# Substitutions in a nanobody against a DUF4357 domain-containing protein

Target, a DUF4357 domain-containing protein from Bacillota (possibly a single domain): MLLFMKRKSRKSGQVIEASCKRTNEGFVVLQGSHIETIDSESIPPGIKERRQRAKIDENGILQENILFRSPSYAAAFVIGGHVNGLVEWKTKDGVSLKEIENSEEN

Starting nanobody (VHH): QVQLQESGGGLVQPGGSLRLSCAASGSTFRFALAGWYRQPPGKQREWVATIFSSGRANYADSVKGRFAISRDNAKNTVYLQMNDLKPEDTAVYYCNAYTRTNESWGQGTQVTVSS

Here is the predicted structure of the unmutated complex.
């Protein structure tokens, strides 16, 4: 399942547009995603370290696929801060992951 | 079932240009994400470019400034304009697209950059 995030960063003024793939192993942030370059103070320490190791070019474009075990860690990696991935990750039609998981329980 | 077909590959001299096309068939669809990948001889397939439904395009380091991905939604077609081609660009080029439900891959088109 393909999920998207698109938001304007107050920190950089850039539009952050990213995609991830929900798989049986977790959430894969895809190559070609735009990654916010400025960390917030709320960033989880493990995510901060992962962002420092990741192959991201000078324009913030991710050059590798990266697997995360949770949607919130995938979102935090993209945004550079603590966020709720269930709310932030959405289908192309704007349906949040939270809404999808609620419908899957029914 | 959506099927993707690449075209526009061929033999070109270094410094030359080619334009690849990726046409969708089998049904009308609006892809959410599309891209180009390539597999050089004896190497693993590598990412080249991505285009979002918004029209935003992003590139691998090795091709930025030389390649341009674009899309024509009316024709359900994605393009890759390749300029200033180099021998290391020799590969089979694959397009890929995500629909609402599926990821689809084309069969590939050969690009050979050689004197």
């Amino acid at each position: 399942m393909l999920l998207f995030m698109k938001r304007k960063s107050r920190k950089s003024g850039q539009v952050i547009e990213a995609s991830c793939k929900r798989t049986n192993e977790g959430f894969v942030v895809l190559q070609g995603s735009h990654i916010e370059t400025i960390d917030s103070e709320s960033i989880p320490p493990g995510i901060k370290e992962r962002r420092q190791r990741a192959k991201i070019d000078e324009n913030g474009i991710l050059q590798e696929n990266i697997l995360f075990r949770s949607p919130s860690y995938a979102a935090a990696f993209v945004i550079g801060g603590h966020v709720n991935g269930l709310v932030e990750w959405k289908t192309k039609d704007g349906v949040s992951l939270k809404e999808i998981e609620n419908s899957e329980e029914n | 079932q959506v099927q993707l077909q690449e075209s526009g590959g061929g033999l070109v001299q270094p410094g030359g240009s080619l334009r690849l096309s990726c046409a969708a068939s089998g049904s009308t669809f609006r892809f959410a994400l599309a891209g180009w990948y390539r597999q050089p001889p004896g190497k693993q397939r590598e990412w080249v470019a991505t285009i979002f439904s918004s029209g935003r395009a992003n590139y691998a380091d090795s091709v930025k400034g030389r390649f341009a991905i674009s899309r024509d939604n009316a024709k359900n077609t994605v393009y890759l304009q390749m300029n200033d081609l180099k021998p290391e660009d020799t590969a089979v080029y694959y397009c890929n697209a995500y629909t609402r439900t599926n990821e689809s891959w084309g069969q590939g088109t050969q690009v050979t950059v050689s004197s």

The site centred on target strands carrying hydrophobic Leu2 and Phe4, which were covered by binder Ala32 and Leu33 (CDR1), Phe52 (CDR2) and Tyr98 (CDR3). CDR2 also hydrogen-bonded to target Val15, Glu17, Gly32, His34 and Gln63. Salt bridges joined binder Glu103 to target Lys21, and binder Lys64 to target Asp57 and Glu58. Numbering is sequential along each chain and follows no antibody scheme. All structures and effects on binding were computed, not measured.

## 1. R100L

The R100L mutant was a better predicted binder than the starting design and became the running best. In CDR3, Arg100 had only grazed target Asp93, whereas leucine packed against target Thr91. A compact nonpolar side chain probably suited the threonine's methyl group better than a long, charged one. The gain came even though binder Arg30 now lay near the like charge of target Lys92.

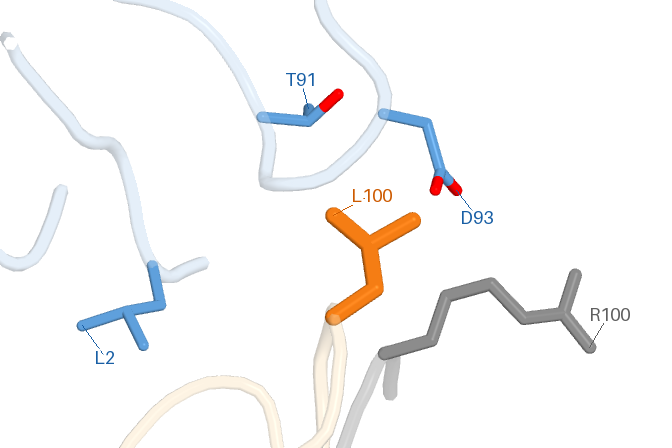
R100L is shown with the old side chain in gray, the new one in orange and target Leu2, Thr91 and Asp93 in blue. Only one of the repeated predictions is pictured each time, with dashes for its possible hydrogen bonds; the description keeps to bonds found in a majority of the models.

## 2. L33F and S53N

Combining L33F with S53N gave a far poorer predicted binder than the running best. Phe33 kept leucine's contacts with target Leu2 and Phe4 and also reached Ser19, while CDR2 position 53 had no stable partner either way. Framework Trp47 lost its packing against target Gln63. The larger ring may have shifted the binder, although neither substitution was tested alone.

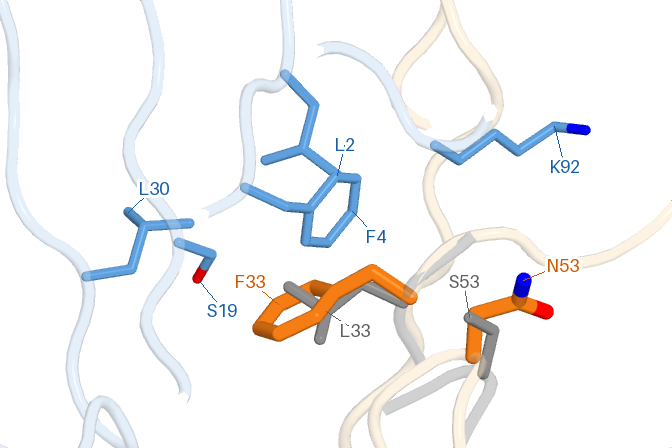
L33F and S53N are shown with target Leu2, Phe4, Ser19, Leu30 and Lys92.

## 3. T50L and T99V

With T50L and T99V, the mutant was a comparable predicted binder, and the running best was retained. In CDR2, Leu50 rested against target Gly32, which threonine had only brushed; CDR3 position 99 stayed out of steady contact. Binder Arg30 no longer approached target Lys92, but binder Trp47 lost target Gln63, so small gains and losses may have cancelled.

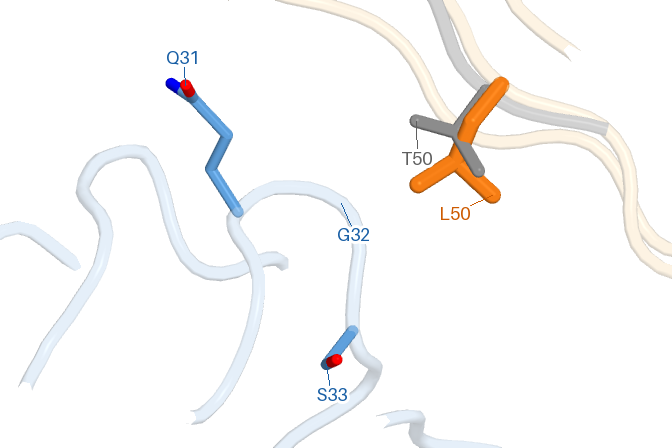
T50L is shown beside target Gln31, Gly32 and Ser33.

## 4. S53L and Y98L

S53L and Y98L together produced a better predicted binder, and both were carried forward. Unlike serine, Leu53 packed against target Lys92. Leu98 preserved tyrosine's contact with target Leu2 and added Lys21, and the like-charge pairing of binder Arg30 with target Lys92 disappeared. Both leucines plausibly exploited the hydrocarbon stems of the lysines, but their contributions could not be separated.

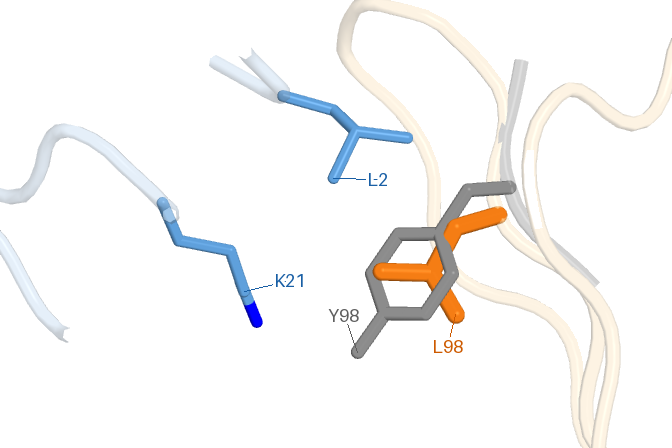
Y98L is shown with target Leu2 and Lys21.

## 5. F52L, L53T and R56L

The mutant carrying F52L, L53T and R56L was a much poorer predicted binder and was set aside. It could not be placed reliably on the target, so its contacts were unknown. Previously, Phe52 had covered target Phe4, Glu17 and Ala18, Leu53 had met target Lys92, and Arg56 had hydrogen-bonded to target Val15 and His34. Shrinking all three probably removed too much support from CDR2.

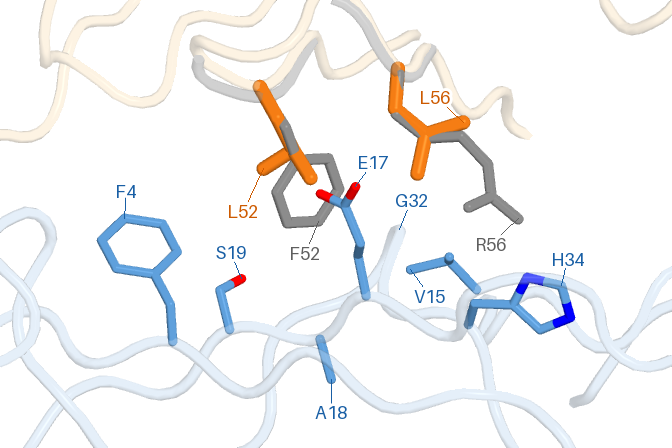
F52L and R56L are shown with target Phe4, Val15, Glu17, Ala18 and His34.

## 6. F31I, A32G and R56K

Introducing F31I, A32G and R56K yielded a better predicted binder, which became the running best. Lys56 kept arginine's hydrogen bond to the target Val15 backbone, gave up the one to His34 and packed against Glu17, whose charge complements lysine.

In CDR1, Ile31 lightly touched target Lys92, where phenylalanine had made no stable contact. Binder Gly32 only skimmed target Phe4 and Lys92, against which alanine had packed, but the binder Phe29 backbone gained a hydrogen bond to that lysine. Glycine may have let the loop settle differently, though no substitution could be credited alone.

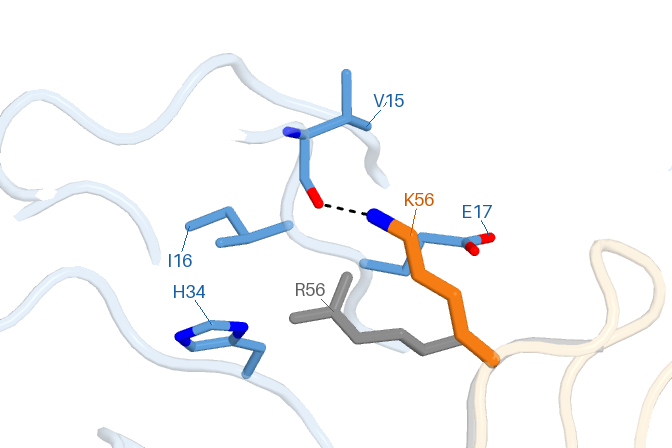
R56K is shown with target Val15, Ile16, Glu17 and His34.

## 7. L33V and Y59W

L33V with Y59W made a far poorer predicted binder than the running best. Val33 still contacted target Leu2 and Phe4, and Trp59 in CDR2 retained tyrosine's backbone hydrogen bond to target Gln63. The unchanged contacts did not explain the loss.

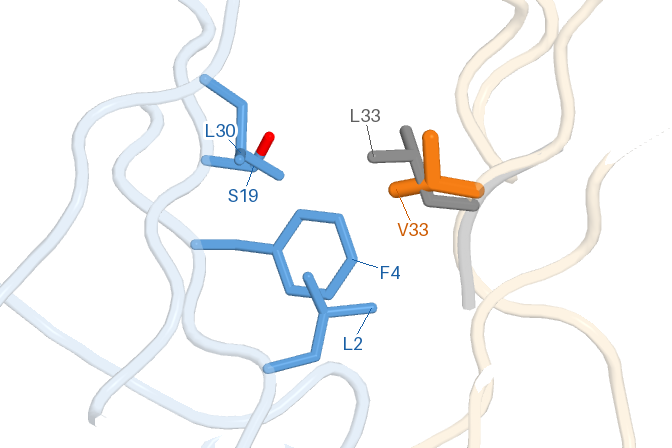
L33V is shown with target Leu2, Phe4, Ser19 and Leu30.

## 8. G32L and F52Y

After G32L and F52Y, the nanobody was a much poorer predicted binder, and neither was kept. Binder Leu32 pressed against target Leu2, Phe4 and Lys92, while Tyr52 lacked phenylalanine's contact with target Ala18. The hydrogen bonds from binder Phe29 and Ser54 vanished, as did binder Leu33's packing against target Phe4. Added bulk seemingly displaced these neighbours, outweighing a new salt bridge from binder Arg30 to target Asp93.

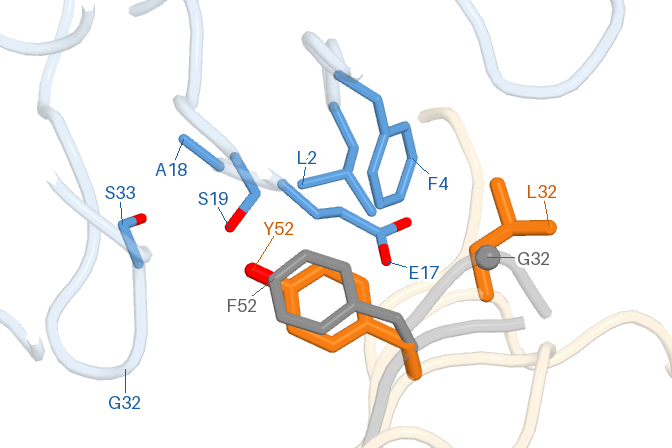
F52Y and G32L are shown with target Leu2, Phe4, Glu17 and Ala18.

## 9. F29L

The F29L mutant was neither a better nor a poorer predicted binder to any clear degree, so Phe29 stayed. Either residue hydrogen-bonded to target Lys92 through its backbone, which probably explained why this side-chain exchange mattered little.

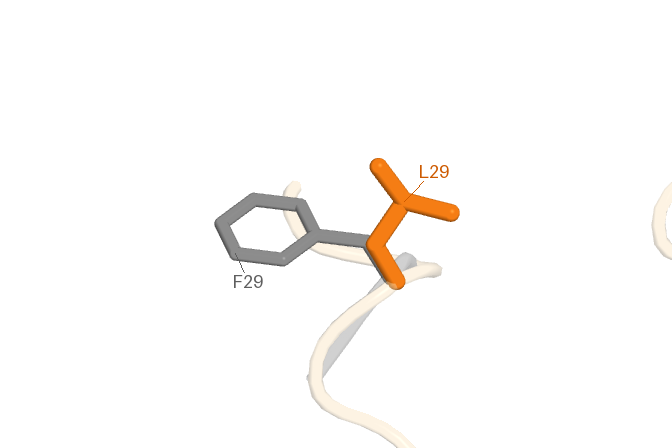
F29L is shown with no target residue close enough to be drawn.

## 10. L98A and L100A

The CDR3 substitutions L98A and L100A left a far poorer predicted binder than the running best. Ala98 lost target Lys21 and scarcely reached Leu2. Ala100 kept the backbone hydrogen bond with target Leu2 and the contact with Thr91, but lacked leucine's packing against Met1. Binder Phe29 also lost its hydrogen bond. Methyl groups were apparently too small to replace the leucines' nonpolar surface.

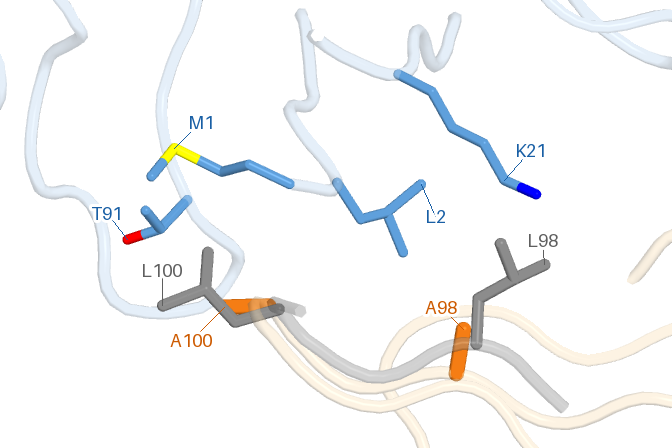
L100A and L98A are shown with target Met1, Leu2, Lys21 and Thr91.

## 11. F29R, T50V and T99I

Together, F29R, T50V and T99I gave a markedly poorer predicted binder, and the running best stood. Val50 packed more closely against target Gly32, but Arg29 lacked the backbone bond to target Lys92. Ile99 lost a faint contact with target Leu2, and binder Leu100 left target Met1. Repulsion between Arg29 and the lysine was one possible cause of the large drop.

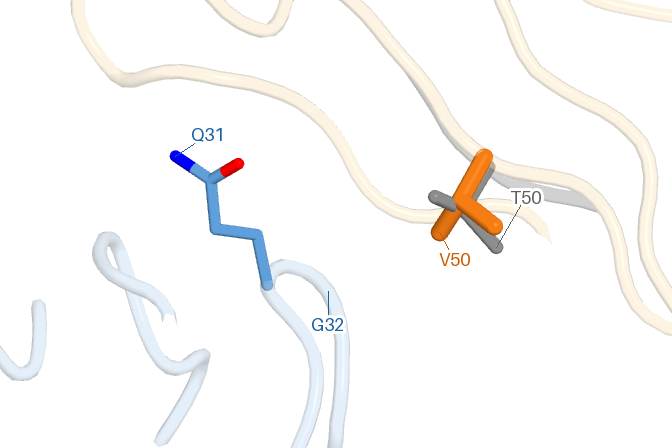
T50V is shown beside target Gln31 and Gly32.

## 12. G32Y and N58L

The G32Y and N58L mutant was a far poorer predicted binder and was not retained. No dependable binding arrangement emerged. Asn58 in CDR2 had hydrogen-bonded to the backbone of target Gly32 and packed against that residue and Ile61. A leucine side chain cannot form hydrogen bonds, and tyrosine at binder position 32 may have crowded target Leu2 and Phe4.

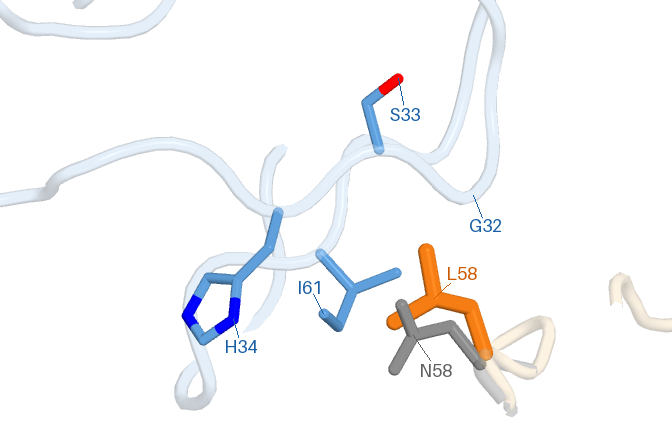
N58L, laid onto the earlier design's pose, is shown with target Gly32, Ser33, His34 and Ile61.

## 13. N58S, T99V and E103D

N58S, T99V and E103D resulted in a much poorer predicted binder than the running best. Binder Ser58 preserved asparagine's contacts, Asp103 kept the salt bridge to target Lys21, and Val99 lost only a marginal contact with target Leu2. However, binder Phe29 and Leu53 disengaged from target Lys92, and binder Leu100 from target Met1. The shorter side chains may have held their partners at the expense of the wider fit.

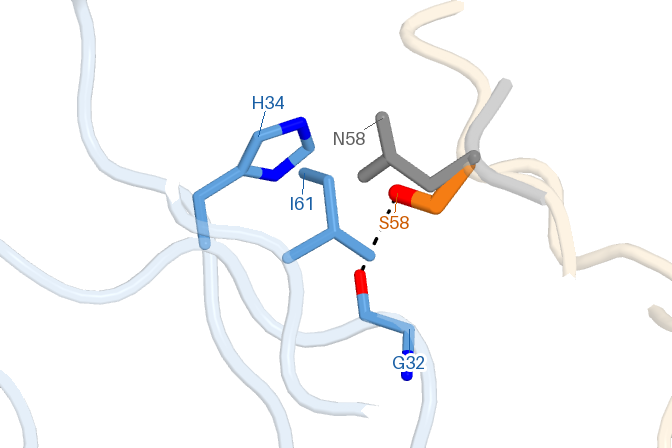
N58S is shown with target Gly32, His34 and Ile61.

## 14. G32L, F52L and N58T

With G32L, F52L and N58T, the mutant was a far poorer predicted binder and was discarded. Its position on the target was uncertain. Likely contributors included added bulk beside target Leu2, loss of the aromatic ring over target Phe4, and altered hydrogen-bond geometry at target Gly32.

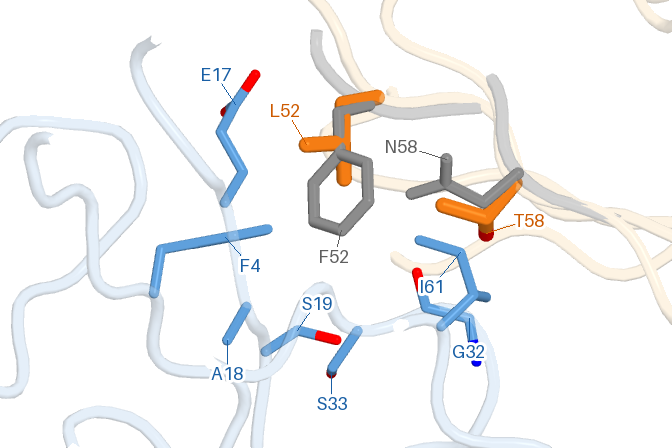
F52L and N58T, laid onto the earlier design's pose, are shown with target Phe4, Glu17, Ala18, Gly32 and Ile61.

## 15. I31F and A57T

Pairing I31F with A57T made a poorer predicted binder, leaving the running best unchanged. Restoring Phe31 removed a light contact with target Lys92, and binder Phe29's hydrogen bond to that lysine was also lost. Binder position 57 had no steady partner before or after. This suggested, without isolating the effect, that Ile31 helped to position CDR1.

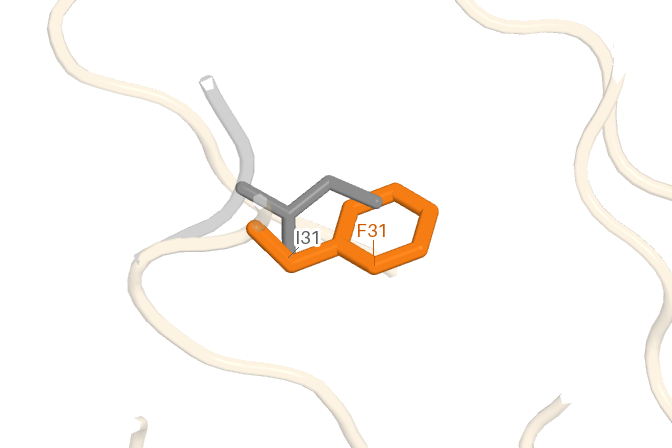
I31F is shown with no target residue near enough to be drawn.

## 16. T50R and E103S

The mutant bearing T50R and E103S was a much poorer predicted binder than the running best. Its complex could not be modelled with confidence. Serine could not replace Glu103's salt bridge to target Lys21, and arginine may have been too long for the space beside target Gln31 and Gly32, which threonine had just reached.

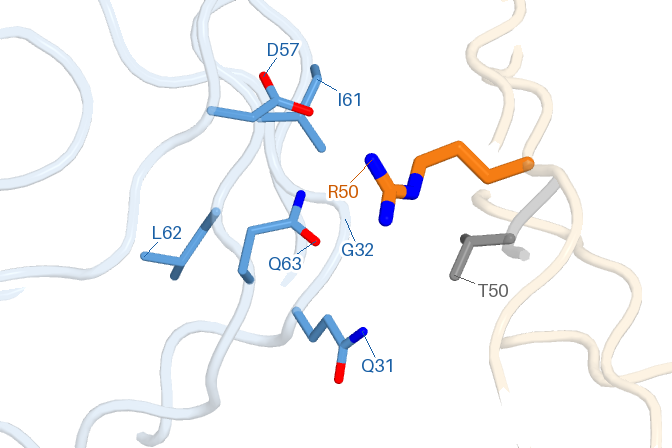
T50R is shown with target Gln31, Gly32, Asp57, Ile61 and Gln63.

## 17. G32V, L33H and L53Q

G32V, L33H and L53Q produced a far poorer predicted binder and were not carried forward. Val32 packed where glycine had skimmed, His33 kept leucine's partners and hydrogen-bonded to target Ser19, and Gln53 still met target Lys92. Binder Phe52 also reached target Gly32, but binder Phe29 lost its hydrogen bond and Leu100 its contact with target Met1. Crowding in CDR1, or a polar histidine against nonpolar residues, may have outweighed the added contacts.

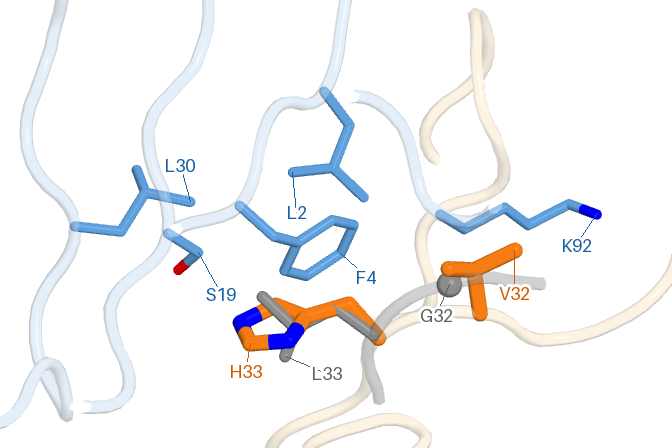
L33H and G32V are shown with target Leu2, Phe4, Ser19, Leu30 and Lys92.

## Final design and target preferences

The overall best was mutant 6, a far better predicted binder than the start, with a confidently modelled interface. It carried F31I, A32G, S53L, R56K, Y98L and R100L.

Final sequence: QVQLQESGGGLVQPGGSLRLSCAASGSTFRIGLAGWYRQPPGKQREWVATIFLSGKANYADSVKGRFAISRDNAKNTVYLQMNDLKPEDTAVYYCNALTLTNESWGQGTQVTVSS

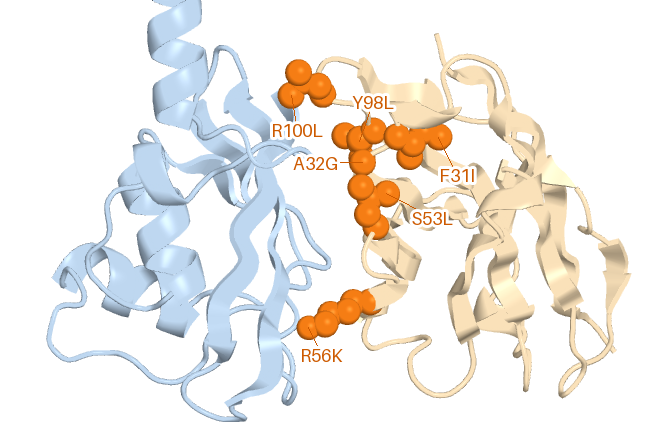
The final complex is shown with the target in pale blue, the binder in pale orange and side chains differing from the start as orange spheres.

The predictions favored nonpolar cover for target Leu2 and Phe4, supplied by binder Leu33, Phe52 and Leu98. They also favored binder Leu53 against target Lys92 and binder Leu100 against target Met1 and Thr91, although only R100L showed a benefit in isolation. In CDR1, Ile31 and a small Gly32 accompanied a backbone hydrogen bond to target Lys92. Around this core, the preferred binder kept Ser54, Lys56 and Asn58 for hydrogen bonds, Lys64 and Glu103 for salt bridges, and Trp47 for framework packing.

The predictions disfavored combinations that put bulk at binder position 32, replaced Leu33, Phe52, Asn58 or Glu103, or trimmed both CDR3 leucines to alanine. Extra local contacts did not improve predicted binding when they came with the loss of established ones in CDR1.